# Minibinder variants against the CWC22 MIF4G domain

The target was the MIF4G domain of pre-mRNA-splicing factor CWC22 from Eremothecium gossypii.

Target sequence: HNHIKSVLDRLDESRINESFQELLEVNVIRGRGILASEVVREERVVRQGAVLGALVELFEDYIPELGIMVSREALLLFLKSFRGGRTKYCYGLLALLCQLCNSDVMHEIGLLQLADLLLEVPRDRAVGMLCFMLGQAGAHLMNVCRTAHDQLLARLTDMLHDGKLSPTSSNRIQELLRLRRSN

Starting binder sequence: MLKKLFDRLYNGEINEEELVEEVYKIVKEYNKNSDDLKRKEKLAHAILILVLAYVIDKWEKAGMPPEKVERKAKELADLTAKVLKKVIKKLQ

Backbone model:
Amino acid sequence: HNHIKSVLDRLDESRINESFQELLEVNVIRGRGILASEVVREERVVRQGAVLGALVELFEDYIPELGIMVSREALLLFLKSFRGGRTKYCYGLLALLCQLCNSDVMHEIGLLQLADLLLEVPRDRAVGMLCFMLGQAGAHLMNVCRTAHDQLLARLTDMLHDGKLSPTSSNRIQELLRLRRSN
Amino acid sequence: MLKKLFDRLYNGEINEEELVEEVYKIVKEYNKNSDDLKRKEKLAHAILILVLAYVIDKWEKAGMPPEKVERKAKELADLTAKVLKKVIKKLQ
């Protein structure tokens, strides 16, 4: 368990495969719960949520339970953190969840359901998270579930035209639509 | 959609067998042009994780005492695990 923390403390984008190999050298099968818990910690996901998701993907052929455990905990923590106003943690968890979805570790219904929940509270904060999600996972969502992807963009476009968003949120939607249309 | 399922489970309006049937139906109907069993199993996993997360979040939001939330969350996790096994078996 101290070794798991040590490996994760040294993790960065250029060291994912090295960190994966170091974790395989310990009893990670018995330590999978500790690994899952460490991956979703606020200080880790805020700094490198997507990198952590890429690391979890490497375990799919060895310990597929890890992806399930991380997905479950990340979803639970996102809902709790959103309710508690922990915005940075929400974005870190969303980065992790988007990467897990992009890697097909987590089914896209996980992101689509979060998007539906965010759309029930159409505030500038919720728009930021929706735009982030679609910026990170939009290409994947379009590939596996185009109808849902297009519906989310249409709802964001409707919000833009209602004129009730801050200039910052409006700009975020406009930039997202430009990027998604060119793809 | 999933919100209906979440609400029925939160309100105690669905039993184990009904949950199996509802999740199975959702999995079979989602992208029904695909026979990718692995993707269907991942969908079943995701639905039941979302059920668990949504219901626990709703209990906490409603002010349920933490020790009661923990006890009920354990019961719900056991239920969803049983449902998952049955759904996966039906998909084969």

All structures and binding effects described here were predicted by computation, not measured.

## H45E+I49N

With H45E+I49N, predicted affinity rose sharply over the starting binder. In binder helix 3, E45 lay against target I68, as histidine had. N49 kept isoleucine's contact with target R72 and added a hydrogen bond to the backbone of I68. An amide can satisfy a backbone polar group where a hydrocarbon cannot, which may explain the gain, although neither swap was tested alone. This candidate became the parent sequence, the basis for the next comparison.

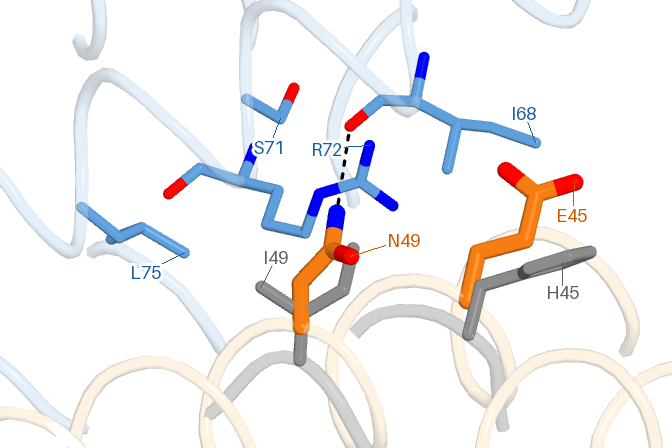
I49N and H45E beside target I68, S71, R72 and L75, with old side chains gray, new ones orange and target residues blue. These views use one predicted model apiece and draw its polar contacts as dashes; the discussion ignores those that don't recur across predictions.

## L43Y+E60R

The L43Y+E60R candidate was a poorer predicted binder than the parent sequence and was dropped. Binder Y43 touched target H107 and I109, just as leucine had. Reversing the charge at binder position 60 removed a salt bridge to target R83 and put arginine near target K80, while binder K61 sat close to R83. Repulsion among these positive charges was a plausible cause.

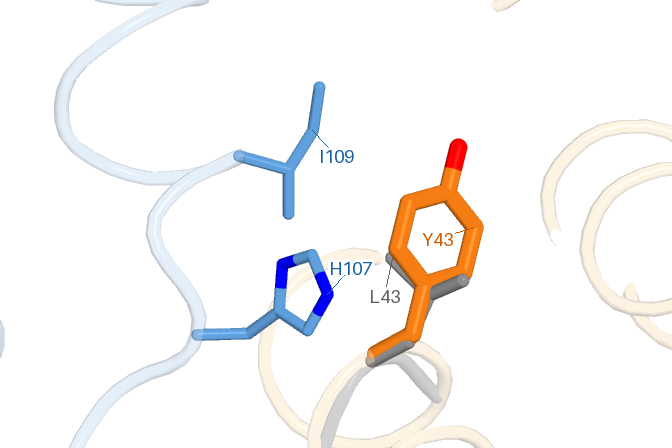
L43Y with target H107 and I109.

## K42Q+A53M

K42Q+A53M had a negative predicted effect and was not kept. Binder K42 had formed a salt bridge with target E60 and a hydrogen bond to the target backbone at V105; neutral glutamine bonded to the backbone at D104 instead. Binder A53 had fitted against target L75 and L76, whereas methionine reached L75, L79 and L117, and binder L50 lost touch with L75. Either the missing charge or the added bulk could have been responsible.

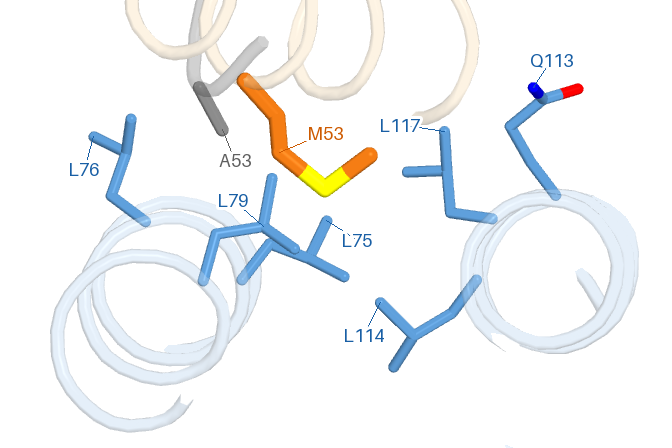
A53M among target L75, L76, L79, Q113, L114 and L117.

## N31H

The single swap N31H raised predicted affinity slightly. Asparagine at this site in binder helix 2 had no lasting contact with the target, but histidine formed a hydrogen bond to target H107, which binder K42 now also touched. The longer polar side chain probably bridged a gap that asparagine could not. H31 joined the parent sequence.

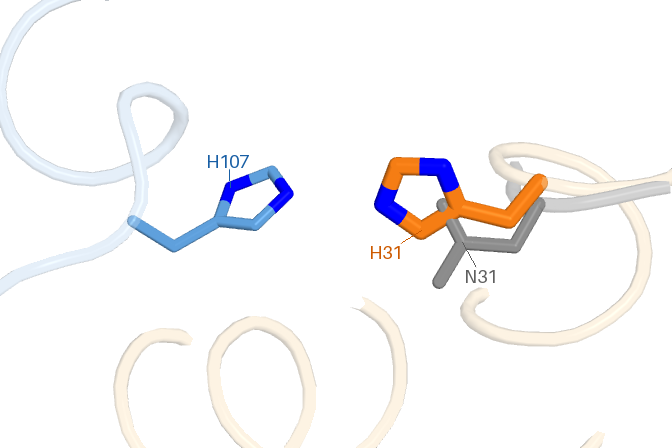
N31H next to target H107.

## L43H+I56V

L43H+I56V gave a slightly better predicted binder, and both swaps were carried forward. These helix 3 positions kept their partners: binder H43 rested against target H107 and I109, and binder V56 against target L76. Elsewhere, binder L2 gained contact with I109, while binder K42 left H107 and binder E60 lost a salt bridge to target K80. The contacts did not clearly explain the small gain.

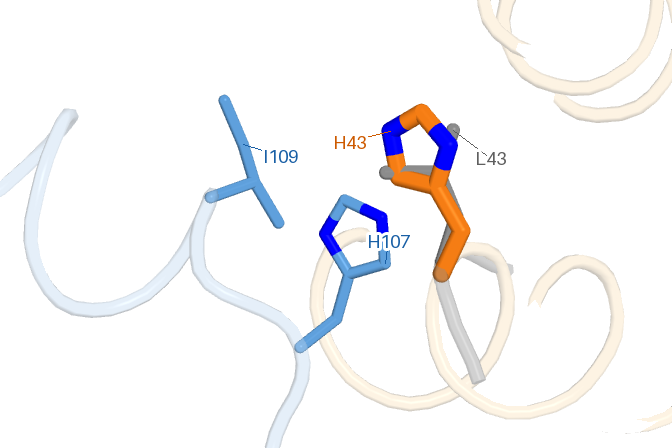
L43H with target H107 and I109.

## Y30W+Y54S

Predicted affinity was about the same with Y30W+Y54S, so the parent sequence stayed. At binder position 30, tryptophan kept the contact with target H107 and reached C145, but gave up tyrosine's hydrogen bond to target E108. The bond from binder H31 to H107 also disappeared. Binder Y54 had only grazed target L79 and L117, so serine had little to lose there. Added packing may have offset the lost hydrogen bonds.

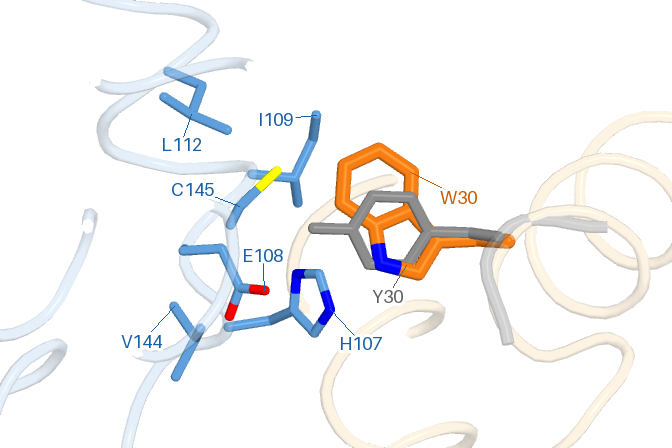
Y30W near target H107, E108, I109, L112, V144 and C145.

## H43N+A46V

Predicted affinity fell with H43N+A46V, and the pair was set aside. Binder N43 still met target H107 but no longer I109. Binder A46 had lightly brushed target H107, I109 and G110, whereas valine pressed against M106, H107 and I109. Binder K42 also lost its hold on target V105, and binder L50 its contact with I109. The branched valine may have crowded a close approach, or asparagine may have covered too little surface.

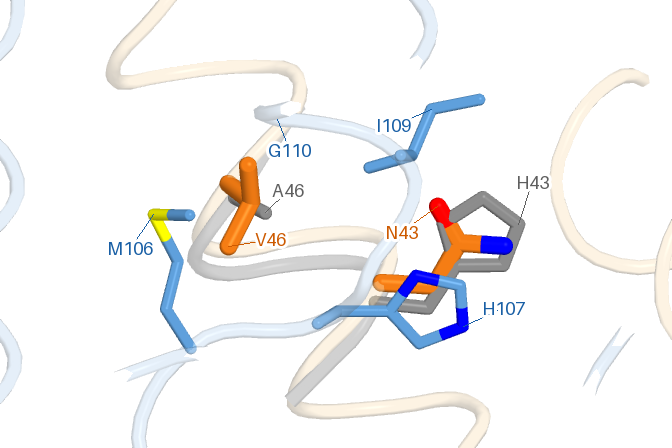
A46V and H43N with target M106, H107, I109 and G110.

## M1G+L50G

The predicted effect of M1G+L50G was negative, and neither swap was retained. Binder position 1 had no stable target contact before or after. Binder L50, however, had nestled among target L75, I109, G110 and Q113, and glycine left only a faint touch on Q113. The loss of this largely hydrophobic packing was the likely cause, perhaps compounded by glycine's tendency to destabilize helices.

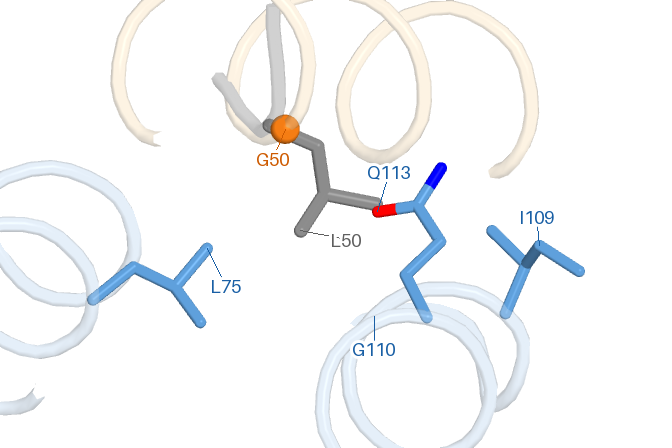
L50G facing target L75, I109, G110 and Q113.

## K40Q

K40Q left predicted affinity essentially unchanged and was not adopted. Although binder position 40 lay in helix 3, neither lysine nor glutamine engaged the target, which suggested that this charge contributed little to the interface.

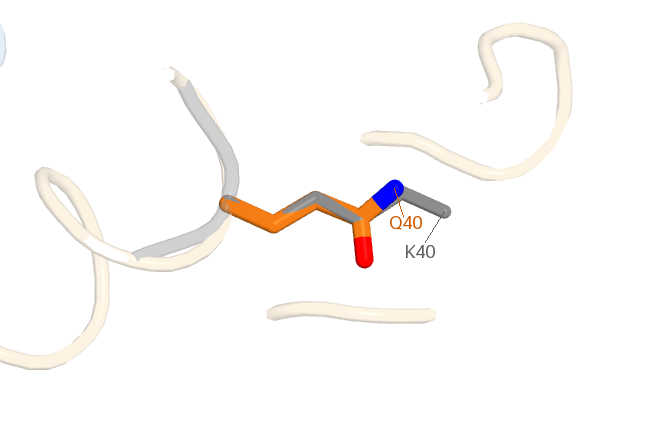
K40Q, with no target residue near enough to be drawn.

## K4E+V20A

The K4E+V20A candidate was neither a better nor a poorer predicted binder, and the parent sequence stood. Binder position 4 in helix 1 and position 20 in helix 2 made no persistent target contact in either form. That probably explained why a charge reversal and a smaller side chain were tolerated together.

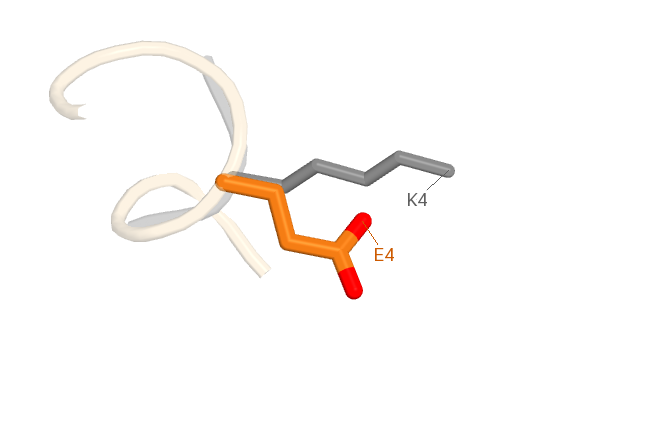
K4E, with no target residue within drawing range.

## F6L+H43F

For F6L+H43F, the predicted effect was roughly neutral, and the swaps were not kept. Leucine at binder position 6 lost phenylalanine's contact with target Q113. Binder F43 covered target H107 and I109 as histidine had, and binder I47 gained contact with I109. Position 43 thus seemed to accept a nonpolar ring, though opposing effects of the two swaps could not be excluded.

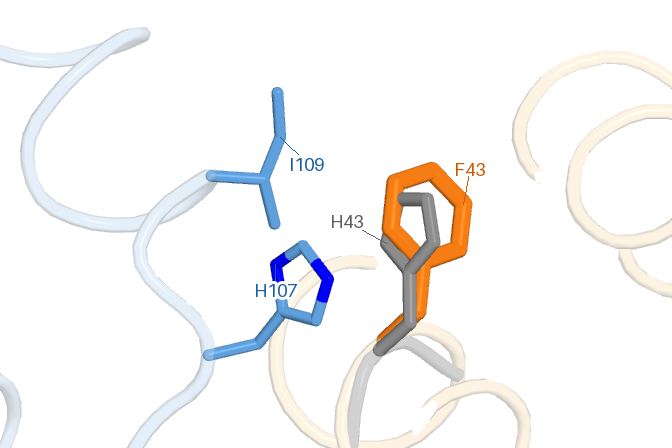
H43F with target H107 and I109.

## M1L+K42T

M1L+K42T produced a comparable predicted binder that did not replace the parent sequence. Unlike methionine, binder L1 settled against target I109, L112 and Q113, and its backbone formed a hydrogen bond to target D116. Binder T42 touched target M106 and H107 but lacked lysine's links to target E60 and V105. Binder K38 took over the salt bridge to target E60, which, along with the new terminal contacts, may have compensated.

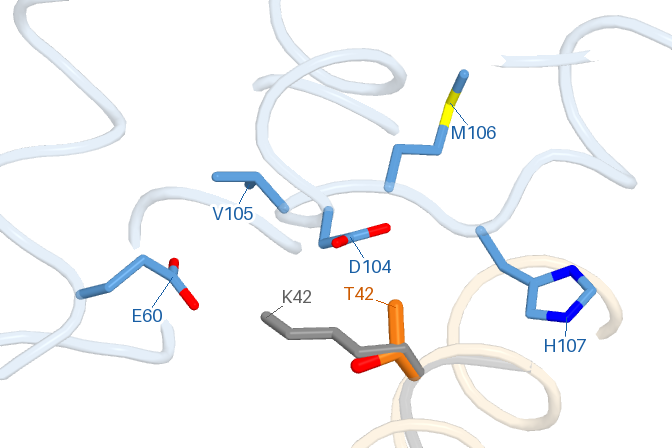
K42T near target E60, D104, V105, M106 and H107.

## I14L

Predicted affinity held steady with I14L, which was not carried forward. This binder loop position had no sustained target contact with either residue, consistent with little effect from exchanging similar hydrophobic side chains.

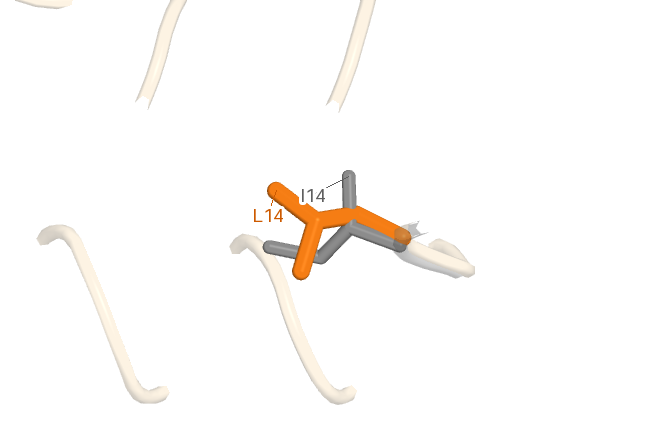
I14L, with no target residue close enough to show.

## H43F+A46F

H43F+A46F made a far poorer predicted binder and was discarded. Binder F43 again kept the contacts with target H107 and I109. Where alanine had scarcely met the target, binder F46 pushed against target S71, M106 and H107. Further along the helix, binder N49 traded its hydrogen bond to the target I68 backbone for one to target R72, and binder L52 lost contact with R72. Because H43F had been tolerated alongside F6L, A46F was the likelier cause, its large ring perhaps wedging helix 3 out of position.

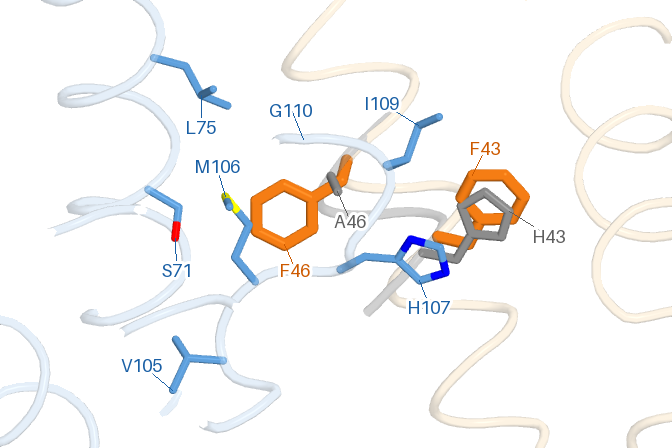
A46F and H43F among target S71, L75, V105, M106, H107, I109 and G110.

## Y10G+H43A

With Y10G+H43A, predicted affinity fell, leaving the parent sequence in place. Binder A43 retained target H107 but lost I109, as asparagine had. Neither residue at binder position 10 held a target contact, but glycine may have loosened helix 1, where binder L2 lost target I109 and binder F6 shifted from target Q113 to L117. The two contributions could not be separated.

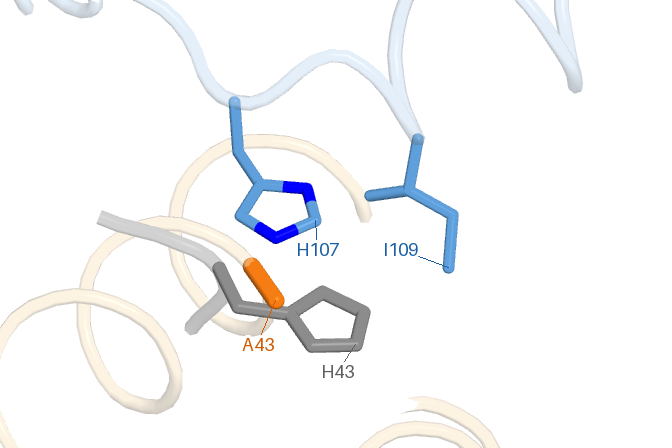
H43A with target H107 and I109.

## N31H+L43H+H45E+I49N+I56V

The best candidate overall combined H45E+I49N, which gave the large step, with the slight gains from N31H and L43H+I56V. It was a far better predicted binder than the starting sequence, and its interface was modelled with confidence.

Final binder sequence: MLKKLFDRLYNGEINEEELVEEVYKIVKEYHKNSDDLKRKEKHAEAILNLVLAYVVDKWEKAGMPPEKVERKAKELADLTAKVLKKVIKKLQ

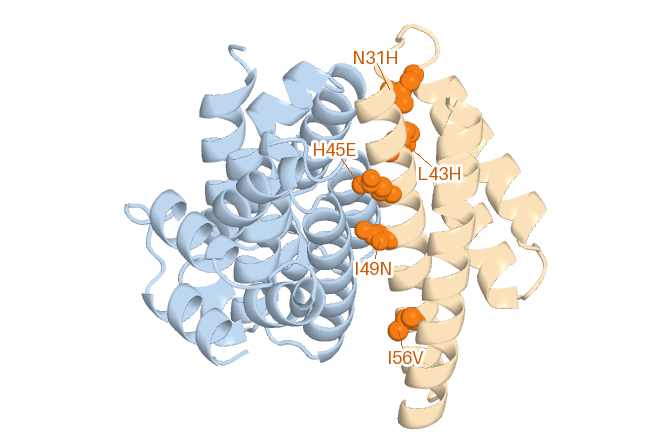
The whole final complex, with the target pale blue, the binder pale orange and side chains that differ from the start as orange spheres.

The predictions favored an interface carried mainly by binder helix 3. At its center, they preferred E45 and N49 as a pair near target I68 and R72, with the amide bonding to the target backbone. Hydrophobic binder L50, A53 and V56 covered the target patch around L75, L76 and I109. At binder position 43, they favored a side chain able to span target H107 and I109, as histidine, leucine and phenylalanine did. From helix 2, binder Y30 and H31 supplied hydrogen bonds to target E108 and H107.

Complementary charges flanked this center in the favored models: binder R39 and K42 faced acidic target D104, E108 and E60, while binder D57 and E60 faced target R83. The evidence on what to avoid came from paired swaps and was therefore inferential. It argued against a residue larger than alanine at binder position 46 and possibly 53, a short side chain at 43, glycine at helical positions 50 and perhaps 10, and added positive charge near target K80 and R83.